How does a small helical protein grip a surface that mixes aromatic rings, positive charges and exposed backbone? The target here, a head-to-tail stopper, presents all three. Rings generally need nonpolar cover, while charges and backbone groups need polar partners to replace the water they lose.

Target sequence: MKRSWLTPVERLREGPPEIDRDGDPIAGSGVITKDPLPDALFAPGGSQILVAPGVAAVVDEPTLYWRGSEVIDVVATDKVRVAGRVWTPEGNPARWPQGVVLKLKAQEAKNRG

Starting minibinder, 73 residues long: SELEVIKKAKELLKEAKEKNSKKIADAMISFLKDNGIFDEEDKGLAEMIFQPGGYEDMEYILDKMRKDIEASQ

Predicted structure:
Amino acid sequence: MKRSWLTPVERLREGPPEIDRDGDPIAGSGVITKDPLPDALFAPGGSQILVAPGVAAVVDEPTLYWRGSEVIDVVATDKVRVAGRVWTPEGNPARWPQGVVLKLKAQEAKNRG
Amino acid sequence: SELEVIKKAKELLKEAKEKNSKKIADAMISFLKDNGIFDEEDKGLAEMIFQPGGYEDMEYILDKMRKDIEASQ
Repeated sequence: MKRSWLTPVERLREGPPEIDRDGDPIAGSGVITKDPLPDALFAPGGSQILVAPGVAAVVDEPTLYWRGSEVIDVVATDKVRVAGRVWTPEGNPARWPQGVVLKLKAQEAKNRG
Repeated sequence: SELEVIKKAKELLKEAKEKNSKKIADAMISFLKDNGIFDEEDKGLAEMIFQPGGYEDMEYILDKMRKDIEASQ
């Protein structure tokens, strides 16, 4: 009962890239690993932010919250599966006295500079 | 009943949102804890959610709890 409001979270992480004959990394060649993170509170969001002076946008910006001093091993280059979707972290997890916060965004289109 | 507790919590949350009142939000959290819906860790997490406002997130949580309780009846 007490944990019914927490949601399973999975980290998707790309491993080291393969190296081509010239010693350059091959983009996208890393093996994707899927590892569980601790269950989190998933808040689907719906935030308004200013994107420029006098310009406001509504963004789909869900948030994950974890309790206490849990170590949350995820970085901005990982992907996160939660609530049946894959999300991109918006930065690294933030640590607060009460817990850890990770903001998420839908997989980015290249419309934003 | 647990459903009546959730209904009252939703009323408190609506008032907290209308007034943008952290004090009322904290009162709602304490009410849920006093009635056995939240434990101490749940209280701490909820307080973190309200730091940036968080009213819509908490509305989602209360509705998920209501649905879970109804499904168990």

All structures and changes in binding described here come from computer prediction, not from experiment. Each mutant is built on and compared with the baseline, the best design so far. Mutations are always in the binder.

## Glu41Asn + Asp68Gln

What happens when two acids become neutral amides? Glu41 lies in helix 3 and Asp68 in helix 4, and their partners are unknown because the starting design cannot be placed reliably on the target.

The mutant is predicted to bind worse and is dropped. Its placement is also uncertain, so no contact explains the loss.

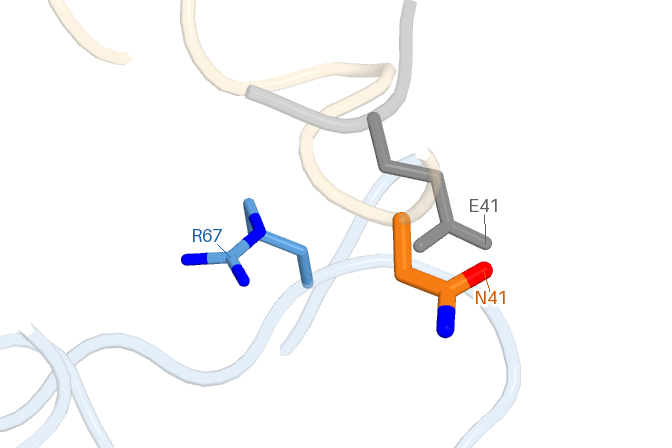
Glu41Asn is shown with the old side chain in gray, the new one in orange and target Arg67 in blue. Throughout, dashed lines are the polar contacts of just the one model drawn; the text counts only contacts that most of the models share.

## Asp57Glu + Asp68Leu

What if one aspartate in helix 4 grows longer and another turns nonpolar? Neither has a known partner.

This pair underperforms in silico and is set aside. The binder still lacks a dependable position, leaving the cause open.

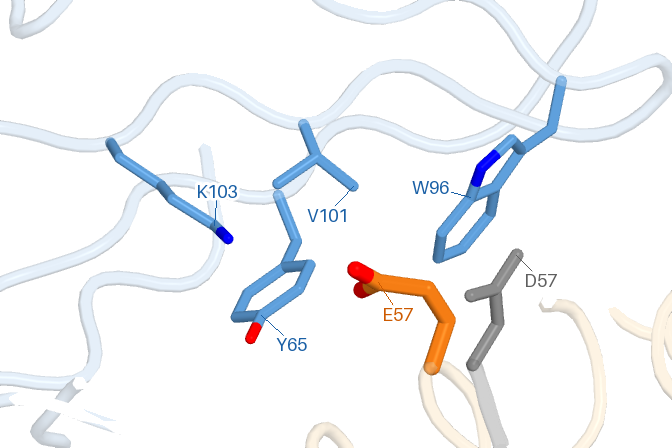
Asp57Glu appears with target Tyr65, Trp96, Val101 and Lys103, the old binder overlaid on the new pose.

## Leu45Asp + Tyr60Ala

How does the binder respond to a charge in place of Leu45 in helix 3 and the removal of the Tyr60 ring in helix 4? No contacts can be assigned to either original residue.

Predicted binding is essentially unchanged, and the baseline stays. Neither design docks convincingly, so this says little about what these positions would tolerate in a formed interface.

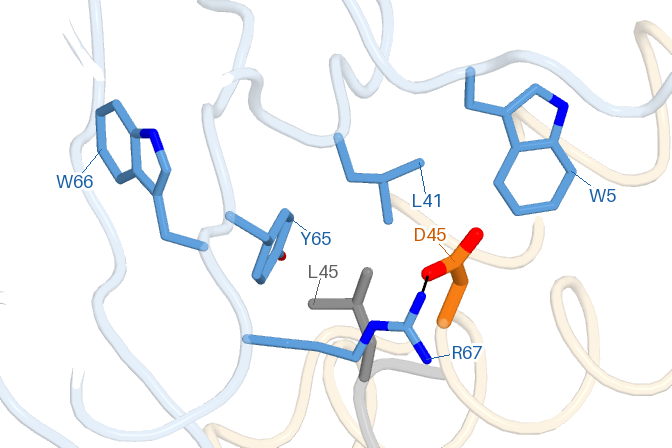
Leu45Asp is drawn with target Trp5, Leu41, Tyr65, Trp66 and Arg67.

## Glu41Asp + Ile49Asp

What comes of putting aspartate at two places in helix 3? This shortens Glu41 and charges the nonpolar Ile49 position, both without established contacts.

The change is predicted to impair binding and is not kept. Losing nonpolar surface may matter, but there is no trustworthy pose to support that idea.

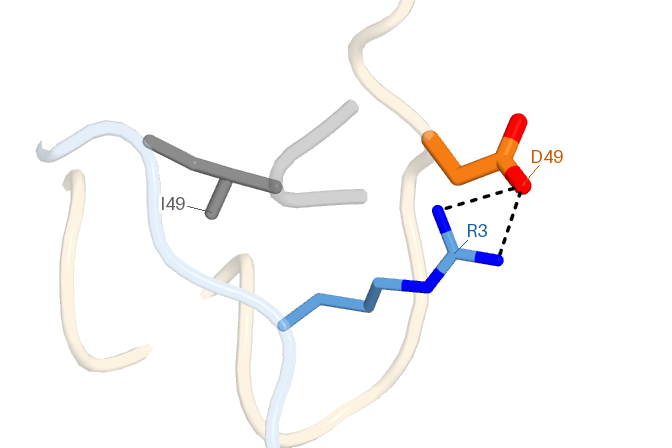
Ile49Asp is shown with target Arg3, the old binder superimposed on the new pose.

## Tyr55Phe + Asp57Ile

What does a greasier helix 4 do? Tyr55 loses its hydroxyl and Asp57 trades its charge for a branched hydrocarbon. What either touched is unresolved.

The modelled interaction gets weaker, so the starting design remains the baseline. Added hydrophobicity at these positions does not settle the pose.

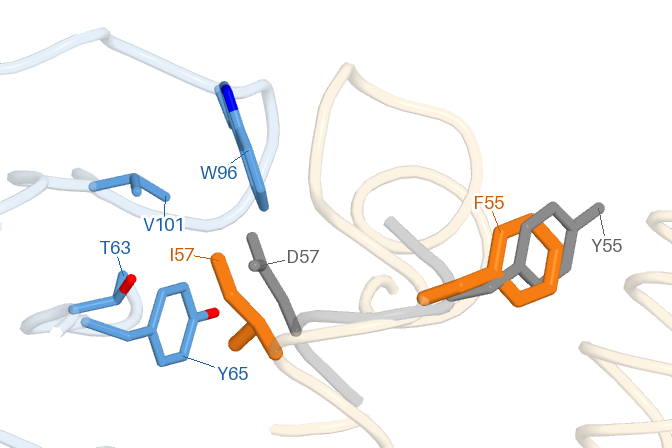
Tyr55Phe + Asp57Ile appears with target Thr63, Tyr65, Trp96 and Val101, the old binder laid over the new pose.

## Asp39Trp + Asp57Glu

What about a large ring at loop residue Asp39, together with a longer acid at Asp57? Both aspartates lack defined partners.

Predicted binding is worse, and the pair is discarded. Asp57Glu has now featured in two losses, but never alone and never in a reliable complex, so it cannot be singled out.

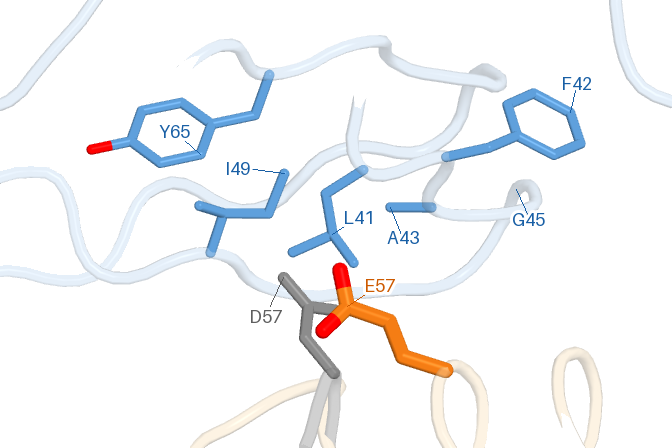
Asp57Glu is shown with target residues including Leu41, Phe42, Ala43 and Tyr65.

## Glu41Gln + Met48His

How does helix 3 fare with Glu41 neutralized and flexible Met48 replaced by a polar ring? Their original contacts are unknown.

It underperforms the baseline in silico, and neither mutation is retained. The docking stays too uncertain to suggest why.

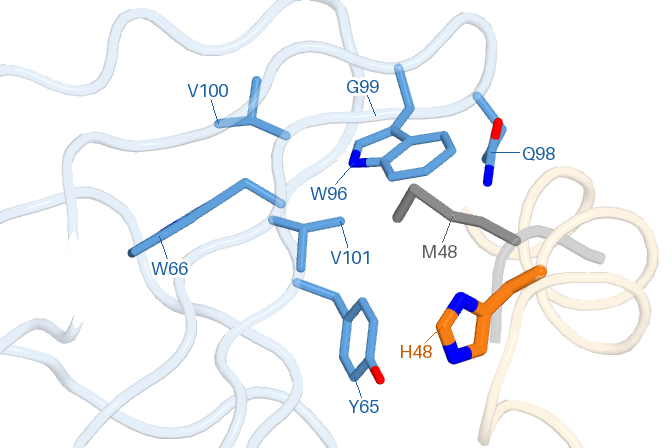
Met48His is drawn with target residues including Trp96, Gln98, Gly99 and Val101.

## Glu41Asp + Leu45Val

What if Glu41 and Leu45 each lose a carbon but keep their chemical character? Neither has an assignable partner.

Shortening them is predicted to impair binding, and the baseline holds. Again, no credible pose offers an explanation.

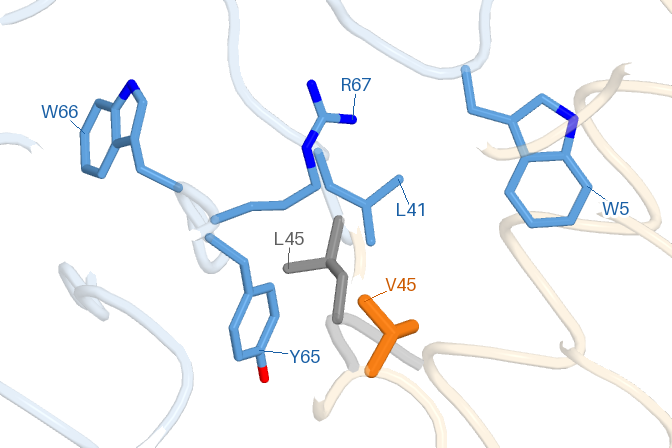
Leu45Val appears with target Trp5, Leu41, Tyr65, Trp66 and Arg67.

## Leu45Phe + Pro52Val

What follows when Leu45 becomes aromatic and Pro52 becomes valine? Both sit in helix 3, with no established contacts.

The mutant is predicted to bind far better and becomes the baseline. The complex now has a well-defined pose. Binder Phe45 rests against target Met1, Tyr65, Trp66 and Arg67, while binder Val52 meets target Tyr65, Trp96 and Val101.

Two turns apart, these side chains share a helix face and plausibly cover the target's aromatic patch together. Replacing proline also restores a backbone NH, which may steady the helix. The credit belongs to the pair.

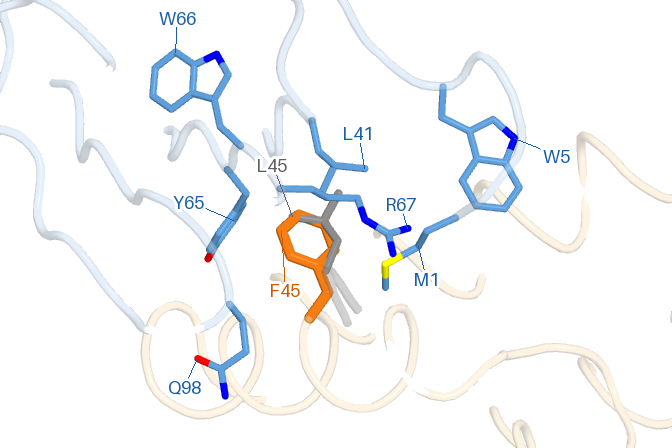
Leu45Phe is shown with target residues including Met1, Tyr65, Trp66 and Arg67.

## Ile49Leu + Asp57Ala

What is the effect of moving the branch of Ile49 and trimming Asp57 to alanine? In the baseline, Ile49 leans on target Tyr65, while Asp57 hydrogen-bonds to that tyrosine and touches target Ala43.

The modelled interaction gets much weaker, and the mutant is rejected. Binder Leu49 keeps target Tyr65 and adds target Leu41, but Ala57 holds no lasting contact. Binder Asp39 and Asp42 gain salt bridges to target Arg3, and binder Phe45 reaches target Trp5. These gains apparently cannot replace what Asp57 supplied, although Leu49 may share the blame.

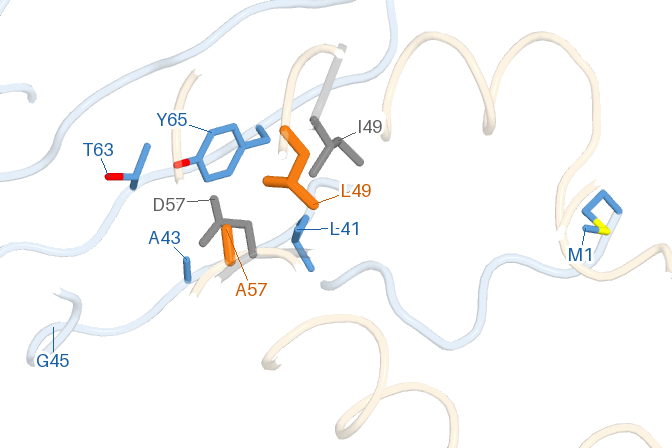
Ile49Leu + Asp57Ala is drawn with target residues including Leu41, Ala43 and Tyr65.

## Asp57Asn + Lys64Arg

How do two conservative swaps in helix 4 play out? Asp57 engages target Ala43 and Tyr65, and Lys64 lies against target Trp5.

Together they are predicted to impair binding and are left behind. Asn57 preserves the aspartate's contacts, including the hydrogen bond, while Arg64 gives up the ring for a hydrogen bond to the backbone of target Ser4. A neutral amide may be a poorer acceptor than a carboxylate, or the lost tryptophan packing may be the cost.

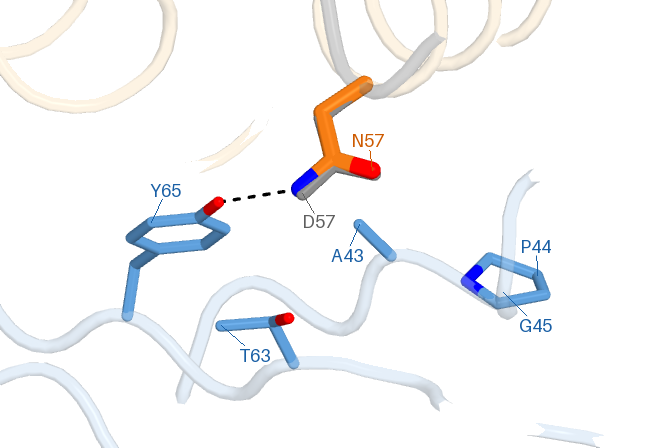
Asp57Asn appears with target Ala43, Pro44, Gly45, Thr63 and Tyr65.

## Gly53Tyr + Ile61Met

What if Gly53 in helix 3 acquires a ring and Ile61 in helix 4 becomes unbranched? The glycine's backbone hydrogen-bonds to target Tyr65, and the isoleucine contacts target Leu41.

This mutant underperforms in silico, leaving the baseline in place. Met61 retains target Leu41 and adds target Trp5, while binder Phe45 and Asp68 pick up target Trp5 and Ser4, respectively. Tyr53, however, finds no stable partner. Glycine may permit a backbone shape that tyrosine disfavors, though the effects of the two mutations cannot be separated.

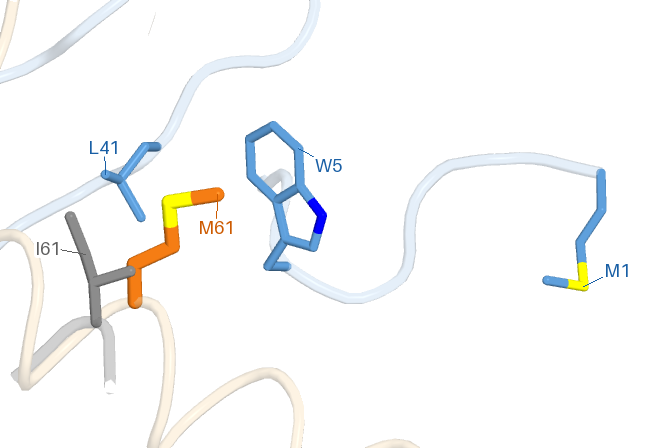
Ile61Met is shown with target Met1, Trp5 and Leu41.

## Ile6Met + Lys33Val

What do methionine at Ile6 in helix 1 and valine at Lys33 in helix 2 bring? Neither original residue consistently touches the target.

The pair is predicted to improve binding and is carried forward. The new side chains also stay off the target, but binder Ile37 now contacts target Trp5, and binder Asp39 forms a salt bridge with target Arg67. A small adjustment of the fold might reposition that stretch of the binder, but no direct contact by either mutation explains the gain.

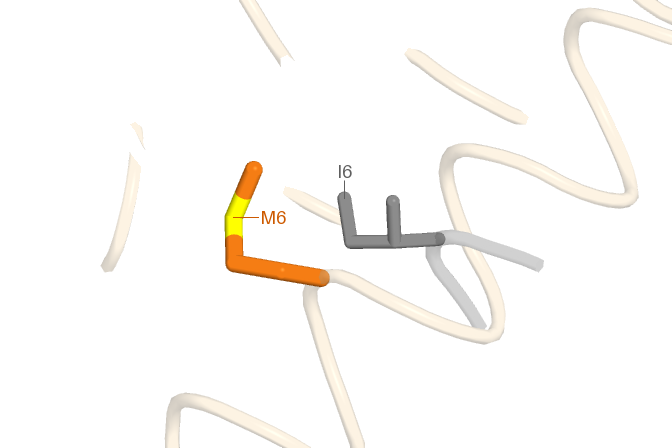
Ile6Met is shown with no target residue near enough to draw.

## Lys64His + Ile69Leu

What happens with histidine at Lys64 and leucine at Ile69, both in helix 4? In the current baseline, Lys64 only grazes target Ser4 and Trp5, and Ile69 just brushes target Lys2.

The modelled interaction gets stronger, making this the new baseline. Both new side chains settle against target Trp5, and His64 also hydrogen-bonds to its backbone. Histidine may suit the spot because it combines packing with a polar bond, whereas the earlier arginine offered only the bond. Leu69 could contribute as well.

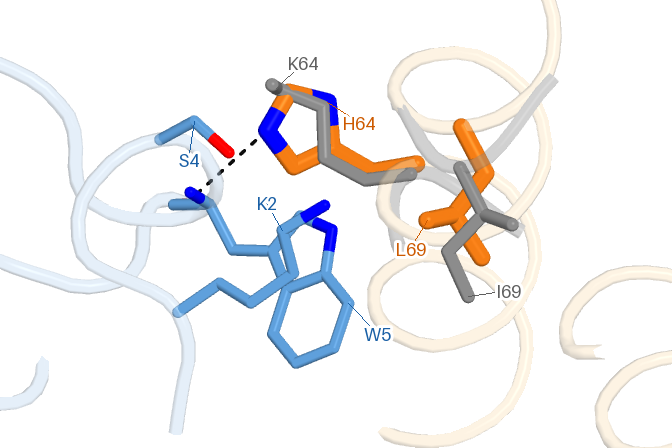
Lys64His + Ile69Leu is drawn with target Lys2, Ser4 and Trp5.

## Phe38Leu + Glu56Lys

How does the binder take a smaller residue at Phe38 in the loop and a charge reversal at Glu56 in helix 4? Phe38 has only glancing contact with target Met1, and Glu56 has no regular partner.

The mutant outperforms the baseline in silico and replaces it. Leu38 nestles against target Trp5, and Lys56 lies along target Gly45 and Gly46. Binder Asp39 gains a hydrogen bond to the backbone of target Met1, while binder Gly53 loses its bond to target Tyr65, which therefore seems dispensable. A closer fit at either mutated position could account for the gain, and the new lysine shows no salt bridge to the target.

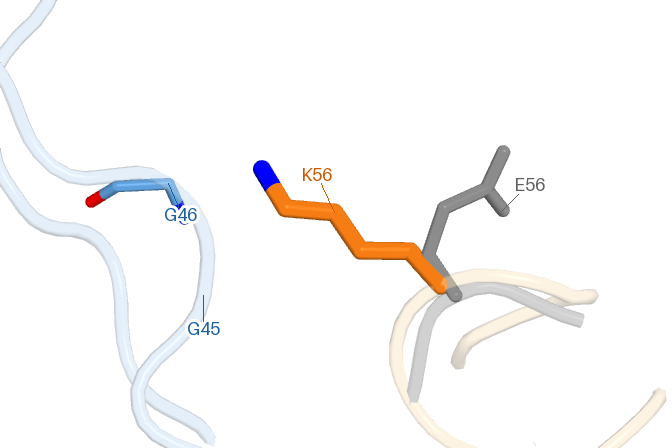
Glu56Lys appears with target Gly45 and Gly46.

## Asp42Phe + Phe45Ser

What if the phenyl ring moves one turn back along helix 3, leaving serine in its place? Binder Asp42 touches target Met1, hydrogen-bonds to its backbone and forms a salt bridge with target Arg67. Binder Phe45 sits against target Met1, Tyr65, Trp66 and Arg67.

The result is predicted to bind far worse and is discarded. Phe42 contacts target Leu6, Leu41 and Arg67, but Ser45 scarcely reaches target Gln98, and the binder shifts. Its Met48, Tyr60 and Ile61 find new partners, while its Asp39 and His64 lose their hydrogen bonds to the target backbone and its Lys56 leaves target Gly45. Vacating the aromatic patch while removing a charge pair probably unseats the interface.

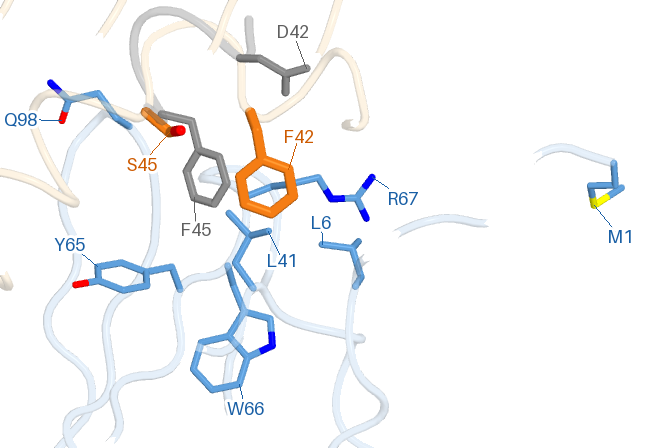
Asp42Phe + Phe45Ser is shown with target residues including Met1, Leu6, Leu41, Arg67 and Gln98.

## Phe45Leu + Gln51Glu

What comes of returning position 45 to leucine while making Gln51, also in helix 3, acidic? Phe45 covers target Met1, Tyr65, Trp66 and Arg67, and Gln51 rests on target Trp96.

The modelled interaction weakens, and the baseline stands. Glu51 keeps the tryptophan contact, but Leu45 only skims the surface that phenylalanine covered. Binder Asp57 and Ile61 gain packing with target Tyr65, as does binder Leu69 with target Trp5. Meanwhile, binder Asp42 loses its hydrogen bond to target Met1, and binder Met48 and Tyr60 part from target Val101 and Ala43, respectively. Leucine is probably too small here, although the new charge may also count.

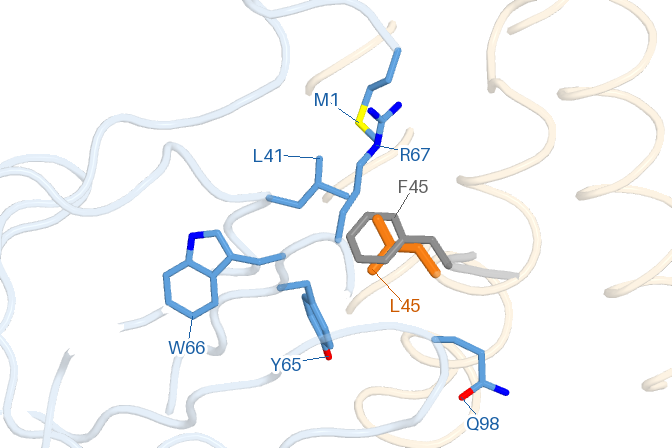
Phe45Leu is drawn with target Met1, Leu41, Tyr65, Trp66, Arg67 and Gln98.

## What does this target want from a binder?

The best design carries Ile6Met + Lys33Val + Phe38Leu + Leu45Phe + Pro52Val + Glu56Lys + Lys64His + Ile69Leu. It is predicted to bind far better than the start, with a confidently modelled interface.

Its sequence: SELEVMKKAKELLKEAKEKNSKKIADAMISFLVDNGILDEEDKGFAEMIFQVGGYKDMEYILDHMRKDLEASQ

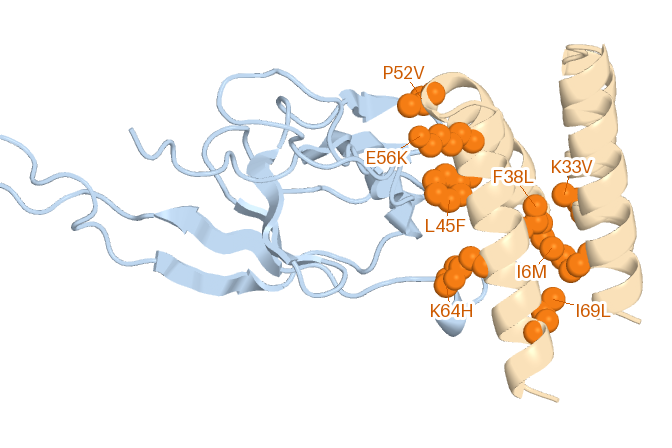
The whole final complex shows the target in pale blue and the binder in pale orange, with side chains that differ from the start as orange spheres.

The predictions favor a nonpolar face on helix 3, formed by binder Phe45, Met48, Ile49 and Val52, over the strands bearing target Tyr65, Trp96 and Val101. Position 45 appears to need a large aromatic side chain, and a compact nonpolar one suits position 52. Target Trp5 provides another anchor, surrounded by binder Leu38, His64, Met65 and Asp68, with the histidine and aspartate adding hydrogen bonds.

Around these patches, the models favor well-placed acids. Binder Asp39, Glu41 and Asp42 pair with target Arg67, binder Asp68 pairs with target Lys2, and binder Asp57 hydrogen-bonds to target Tyr65. Binder Lys56, Tyr60 and Ile61 complete the packing along the target's Leu41 to Gly46 stretch.

Because every mutant changes two residues, advice on single positions remains an inference. Within that limit, the predictions argue against shrinking binder Phe45, removing the acids at binder positions 42 and 57, or putting bulk at binder Gly53. They favor keeping the central packing and its polar partners over trading them for new contacts elsewhere.